# Side-chain swaps in a minibinder for bat coronavirus HKU4 non-structural protein 3b

The target is the DRBM domain of non-structural protein 3b from bat coronavirus HKU4.

Target sequence: DYVSLLNQFWQKQIKSYKETPSQYHYLYPPRFFYKPVLGNLQHPTKWCCTIKFYEYSAQATECTKASAKQDAARLICEQLQA

Starting binder sequence: SQEEFDRTMDTLIEMLLAAGRAGSKELVDKIIDLAIEAVIRANKDFNPSEEILRRFYSAHEEAKALVEKAKQQ

Predicted structure:
Amino acid sequence: DYVSLLNQFWQKQIKSYKETPSQYHYLYPPRFFYKPVLGNLQHPTKWCCTIKFYEYSAQATECTKASAKQDAARLICEQLQA
Amino acid sequence: SQEEFDRTMDTLIEMLLAAGRAGSKELVDKIIDLAIEAVIRANKDFNPSEEILRRFYSAHEEAKALVEKAKQQ
């Protein structure tokens, strides 16, 4: 579960963070933002989830909020590994 | 809800500072674990406000300093 991995990473950073964090983003857990992508007669409405975590941002659009969240979380995890 | 989370965090912040004044690193660490858990649970439903998170981190830094001061005495 990619969302769980992001939370674990944040938790580890908070517990190990030094007294001089250089950036505000080390203070924040993953932040999730949702926007409906309106459908039409030929296509159902979908959900776009944007995740902001540290200096990284990613978004994914899927048929449900949950699937969009997981796919966006996967993309953030890939950026963390780079 | 955001309001319930904010009240919980206010309580944890007060407890954190009290633990720091008592010089107990063990209590500080336990309260941090509780606060992290509360944030993760809230984050399933909404994004916690920047203000409450900054207050929490500021209280954590102050509590750590208080524990260090107690160790020097």
């Amino acid at each position: 579960d990619y969302v769980s991995l992001l939370n674990q990473f944040w938790q580890k950073q908070i517990k190990s963070y030094k007294e001089t964090p250089s950036q505000y983003h080390y203070l924040y857990p993953p932040r999730f933002f949702y926007k409906p992508v309106l459908g039409n007669l030929q296509h159902p409405t979908k959900w776009c989830c944007t995740i902001k975590f540290y200096e990284y941002s990613a978004q994914a659009t899927e048929c449900t909020k949950a699937s969009a969240k997981q796919d966006a979380a996967r993309l953030i995890c890939e950026q963390l590994q780079a | 809800s955001q309001e319930e989370f904010d009240r919980t965090m206010d309580t944890l912040i007060e407890m954190l500072l009290a633990a720091g004044r008592a010089g107990s690193k063990e209590l500080v660490d336990k309260i941090i674990d509780l606060a992290i858990e509360a944030v993760i649970r809230a984050n399933k439903d909404f994004n916690p406000s920047e203000e409450i998170l900054r207050r929490f981190y500021s209280a954590h830094e102050e509590a750590k300093a208080l524990v260090e001061k107690a160790k020097q005495q």

Every structure and binding outcome here comes from a computer prediction, and none has been measured.

## V39A, K44Y and E50S

Consider V39A, K44Y and E50S together. Do they raise, lower or preserve binding?

Prediction: They lower it sharply.

In the parent, here the starting binder, Val39 on helix 2 packs against the target's Trp10 and Pro29, while Lys44 only grazes target Lys69. Glu50 on helix 3 rests on target Tyr28 and forms a salt bridge with target Arg31. The variant cannot be placed reliably. Losing hydrophobic bulk and a charge pair could explain this, though no single swap can be blamed.

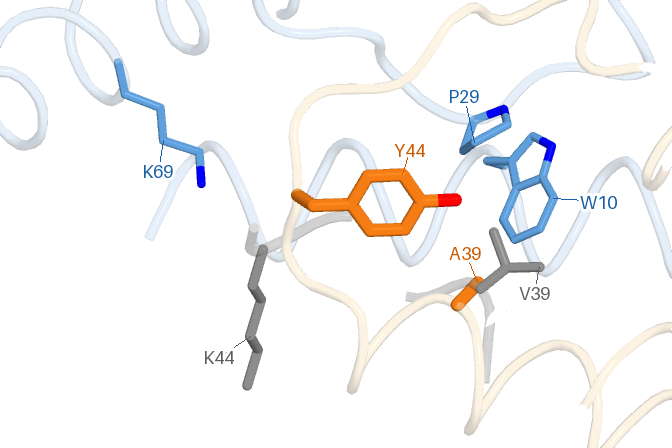
V39A and K44Y on the parent's pose near target Trp10, Pro29 and Lys69, with old side chains gray, new ones orange and target residues blue. Each close-up shows one of several predicted models, with close polar atoms joined by dashes; the discussion ignores those that don't recur across predictions.

## R54M, Y57A and E61Q

Does a variant with R54M, Y57A and E61Q match, exceed or fall short of the parent's binding?

Prediction: It exceeds it and becomes the new parent.

All three sit on helix 3. Tyr57 lies against the target's Ile14 and Leu27 and hydrogen-bonds to the Leu27 backbone, whereas Ala57 meets target Tyr24. Glu61's hydrogen bond to target Tyr17 gives way to one from Gln61 to the target's Pro21 backbone. Met54, like the arginine, just brushes target Tyr28.

The binder shifts, bringing its Ile32, Asp33 and Val39 onto the target's Tyr17, Lys18 and Ile14, respectively, while its Ile36 leaves target Trp10 and Gln11. Removing the bulky tyrosine may allow a better seating, but the credit belongs to the group.

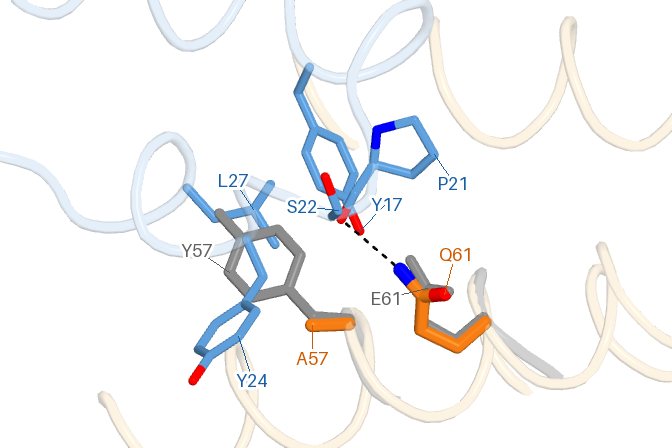
Y57A and E61Q, with the old binder laid onto the new pose, near target Tyr17, Pro21, Ser22, Tyr24 and Leu27.

## N43M

True or false: N43M would outperform the parent in binding.

Prediction: False, it would do far worse.

Asn43, on helix 2, tucks against the target's Trp10 and Pro29. Methionine might seem a natural partner for those rings, yet the model finds no dependable pose with it. The site may need a shorter or more polar side chain.

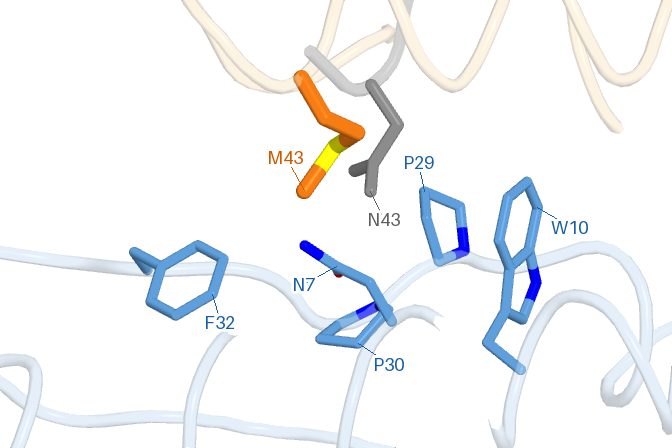
N43M near target Asn7, Trp10, Pro29, Pro30 and Phe32.

## N47W

Is binding lost with N47W?

Prediction: Yes, it declines steeply.

From the loop between helices 2 and 3, Asn47 packs on target Arg31 and hydrogen-bonds to the backbone of target Phe32, in a strand. Trp47 reaches the target's Tyr28 and Arg31 but gives up that bond. Farther away, the binder's Asp29 and Asp33 lose target Lys18, and its Ile32 loses target Tyr17, suggesting that the large ring disturbs the wider fit.

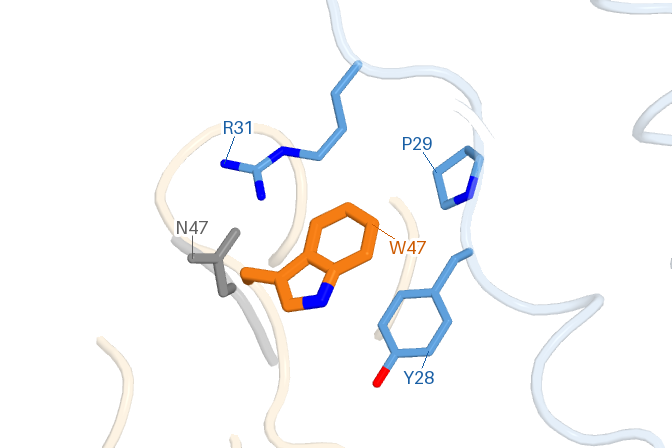
N47W, with the old binder laid onto the new pose, near target Tyr28, Pro29 and Arg31.

## D45E

Relative to the parent, would D45E be expected to raise or lower binding?

Prediction: Neither; binding likely stays about the same.

This helix 2 position makes no lasting target contact with either residue, and glutamate keeps the negative charge. The parent is kept.

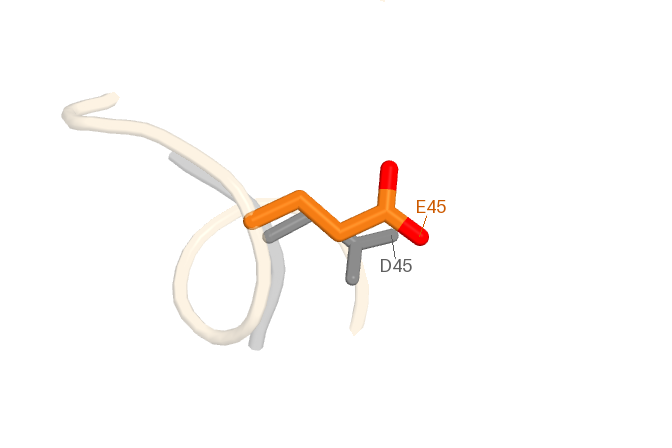
D45E, with no target residue close enough to draw.

## I36S, N47I and H60V

Do I36S, N47I and H60V together improve recognition of the target?

Prediction: No, recognition is essentially unaffected.

On helix 2, Ile36 packs against the target's Ile14 and Lys15, whereas Ser36 meets target Trp10 and Gln11, hydrogen-bonding to the latter. Ile47 trades asparagine's contacts for target Phe33. On helix 3, His60 touches the target's Tyr17 and Pro21 and hydrogen-bonds to the tyrosine, while Val60 only skims target Ile14 and Leu27.

The binder settles into a different pose, where gains seem to offset losses. None of these swaps is carried forward.

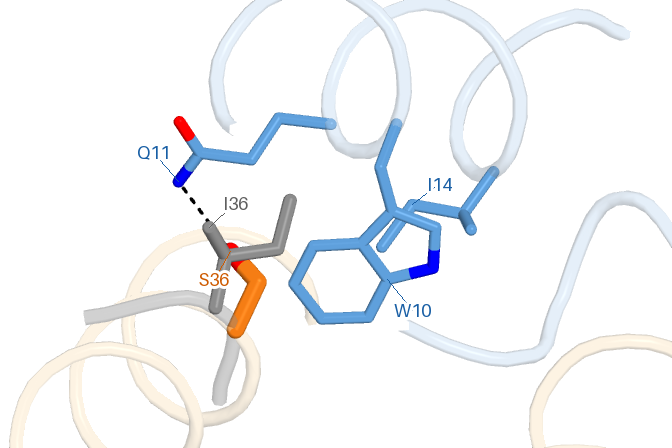
I36S, with the old binder laid onto the new pose, near target Trp10, Gln11 and Ile14.

## N43W

Consider N43W. Does it raise, lower or preserve binding?

Prediction: It lowers it substantially.

Trp43 keeps asparagine's partners, the target's Trp10 and Pro29, adds target Asn7, Pro30 and Phe32, and hydrogen-bonds to the Pro30 backbone. However, the binder's Asp33, Ile36 and Ile40 lose the target's Lys18, Lys15 and Ile14, respectively. Like methionine, tryptophan may be too large here for the rest of helix 2 to sit well. A richer local contact can come at the whole interface's expense.

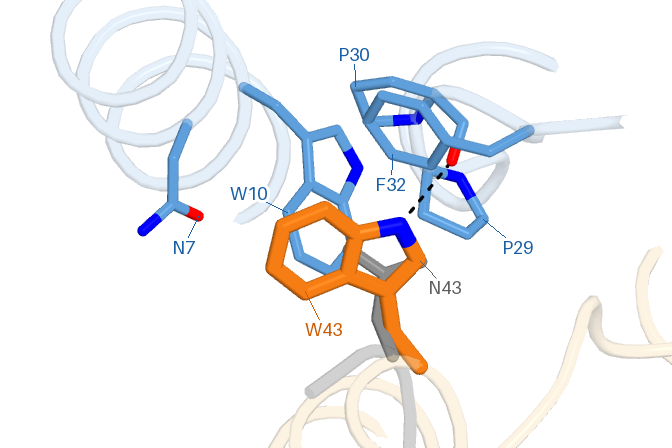
N43W near target Asn7, Trp10, Pro29, Pro30 and Phe32.

## I36V

Does the I36V variant match, exceed or fall short of the parent's binding?

Prediction: It exceeds it, so Val36 is carried forward.

Both residues pack on Ile14 and Lys15 of the target's helix, so the contacts don't explain the gain. Valine is still branched and hydrophobic but one carbon smaller, which may let the helices fit more comfortably.

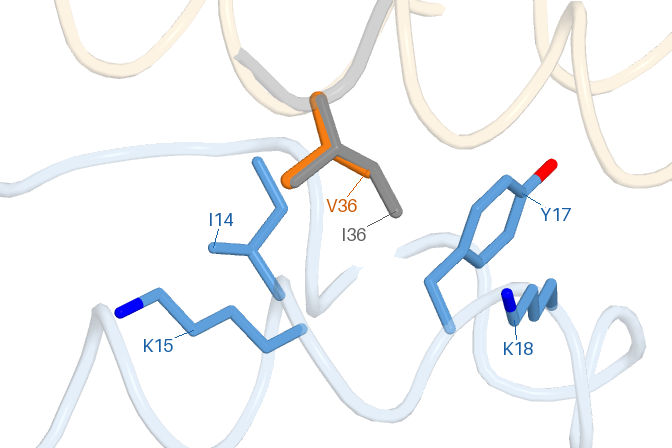
I36V near target Ile14, Lys15, Tyr17 and Lys18.

## I32M, M54F and Q61R

True or false: combining I32M, M54F and Q61R would give better binding than the parent.

Prediction: False, binding would be much poorer.

The binder's Ile32, on helix 2, lies against the target's Tyr17 and Lys18, while Met32 barely reaches target Leu27. Met54 now rests on target Tyr24, as does Phe54. Arg61 lacks glutamine's hydrogen bond to the target's Pro21 backbone and makes only glancing contact.

The binder's Asp33, Val36 and Val39 also lose the target's Lys18, Lys15 and Ile14. Both helices appear to loosen, though the swaps' effects cannot be separated.

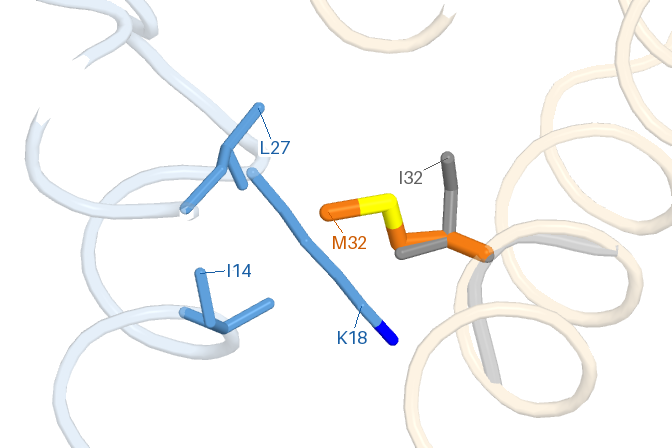
I32M, with the old binder laid onto the new pose, near target Ile14, Lys18 and Leu27.

## I32V, N47F and L53K

Is binding lost with I32V, N47F and L53K?

Prediction: Yes, it drops a long way.

Val32 keeps isoleucine's contacts with the target's Tyr17 and Lys18, and Lys53 on helix 3 touches target Tyr28 as leucine does. Phe47 lies against the target's Tyr28 and Arg31, without asparagine's backbone hydrogen bond.

The pose shifts, and the binder's Asp33, Val36 and Val39 come off the target's Lys18, Lys15 and Trp10. The resemblance to N47W makes the aromatic ring a suspect, but the other swaps may contribute.

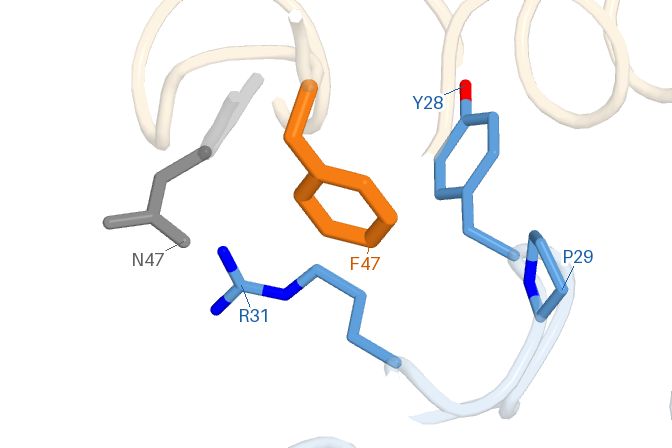
N47F, with the old binder laid onto the new pose, near target Tyr28, Pro29 and Arg31.

## S49D

Relative to the parent, would S49D be expected to raise or lower binding?

Prediction: Raise it, most likely, and this variant becomes the parent.

Neither serine nor aspartate at this loop position touches the target consistently, so contacts offer no explanation. Aspartate often stabilizes the start of a helix, and here it might steady helix 3 and the neighboring loop.

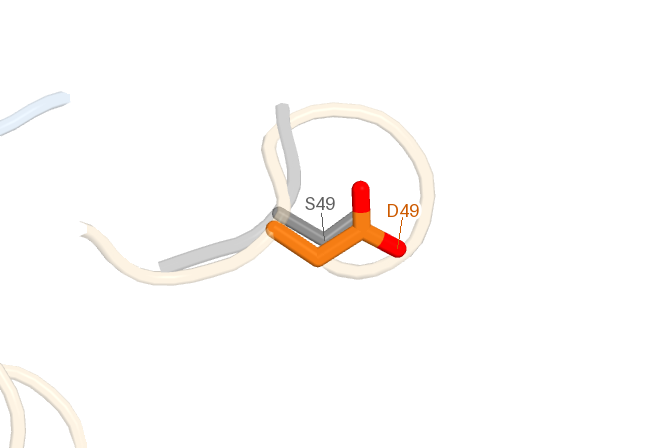
S49D, with no target residue close enough to draw.

## D6E

Does D6E improve recognition of the target?

Prediction: No, recognition is about the same.

Position 6 is on helix 1 and has no stable target contact before or after the swap. Lengthening this acidic side chain seems to matter little, and Asp6 stays.

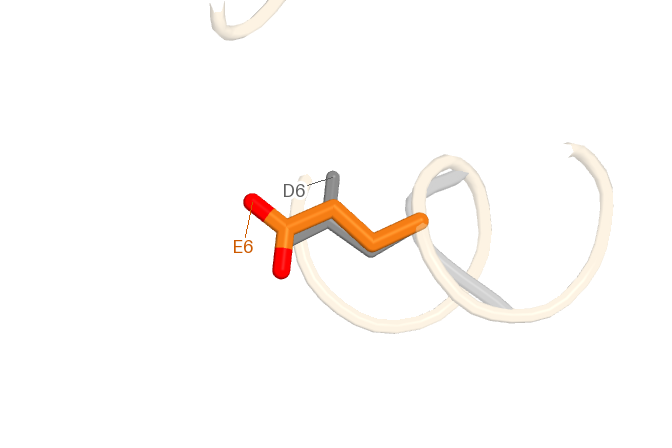
D6E, with no target residue close enough to draw.

## V39I, S58Q and K64A

Consider V39I, S58Q and K64A together. Do they raise, lower or preserve binding?

Prediction: They roughly preserve it.

Ile39 packs on the target's Trp10 and Ile14 just as valine does, suggesting room for an extra carbon. On helix 3, position 58 stays clear of the target, and Ala64 keeps only a trace of lysine's contact with target Pro21. The binder's Phe56 picks up target Leu27. With no net gain, the parent stands.

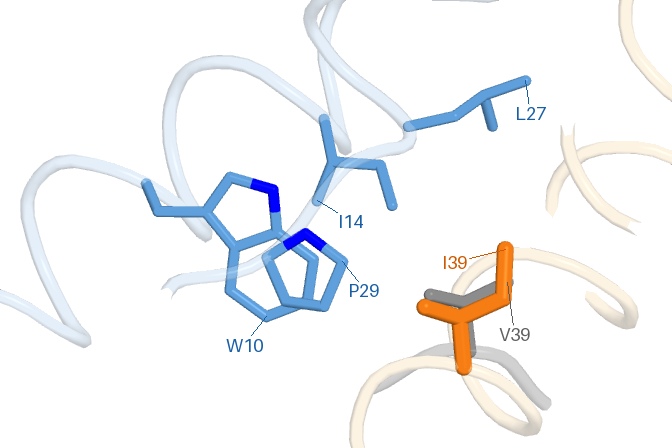
V39I near target Trp10, Ile14, Leu27 and Pro29.

## N47E

Does the N47E variant match, exceed or fall short of the parent's binding?

Prediction: It falls far short.

Glu47 keeps both the packing on target Arg31 and the hydrogen bond to the target's Phe32 backbone. It even adds a salt bridge to Arg31, which also gains a hydrogen bond with the backbone of binder Pro48. These contacts don't account for the drop. One possibility is that another negative charge is unwelcome near the binder's Asp49 and Glu50.

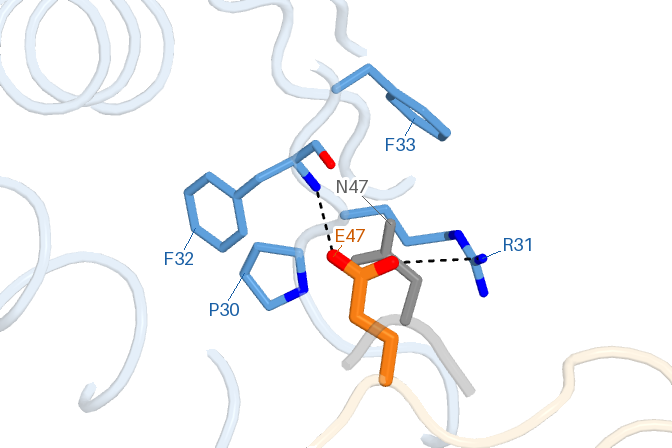
N47E near target Pro30, Arg31, Phe32 and Phe33.

## I31V

True or false: I31V would outperform the parent in binding.

Prediction: False, the two would roughly tie.

The binder's Ile31 is on helix 2 but has no persistent target contact, and neither does valine. The trim that helps at position 36 brings no benefit here and is not kept.

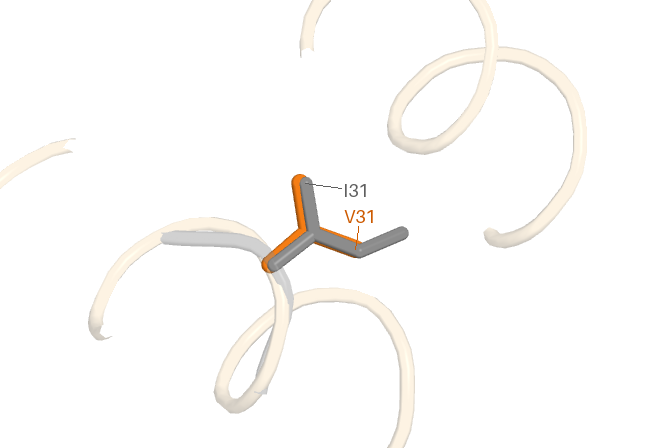
I31V, with no target residue close enough to draw.

## S58Q

Is binding lost with S58Q alone?

Prediction: No, it is preserved.

As in the earlier combination, neither serine nor glutamine engages the target from this spot on helix 3. The parent keeps Ser58.

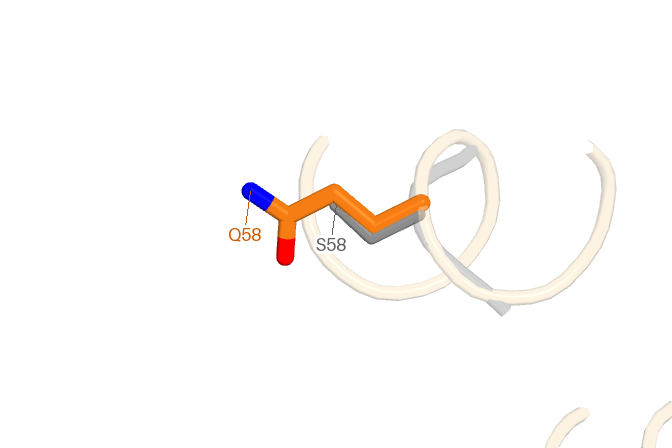
S58Q, with no target residue close enough to draw.

## What this target wants from a binder

The best design carries I36V, S49D, R54M, Y57A and E61Q. It is predicted to bind far better than the start, with a confidently modelled interface.

Final binder sequence: SQEEFDRTMDTLIEMLLAAGRAGSKELVDKIIDLAVEAVIRANKDFNPDEEILMRFASAHQEAKALVEKAKQQ

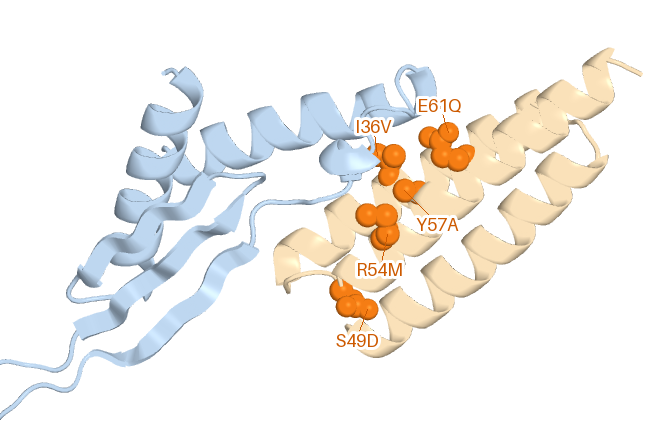
The final complex, with the target pale blue, the binder pale orange and side chains that differ from the start as orange spheres.

Along helix 2, the predictions favor modest, branched hydrophobic side chains. The binder's Ile32, Val36, Val39 and Ile40 cover the target's helical stretch from Trp10 to Lys18, with valine preferred to isoleucine at 36. Binder Asp33 adds a salt bridge to target Lys18.

At binder positions 43 and 47, they favor small, neutral, polar asparagine. Asn43 fits against target Trp10 and Pro29, and Asn47 hydrogen-bonds to the target's Phe32 backbone. Aspartate is favored at 49, apparently through an indirect effect.

On helix 3, Glu50 pairs with target Arg31 and Leu53 packs on target Tyr28. Met54 and the small Ala57 meet target Tyr24, and Gln61 hydrogen-bonds to the target's Pro21 backbone, a trio supported only as a set. Binder His60 hydrogen-bonds to target Tyr17.

The predictions argue against methionine or tryptophan at 43, and against tryptophan, glutamate and possibly phenylalanine at 47, even where they add contacts. Isoleucine at 47 is tolerated alongside other swaps in a shifted pose. Above all, the predictions favor side chains that let both helices stay seated on the target.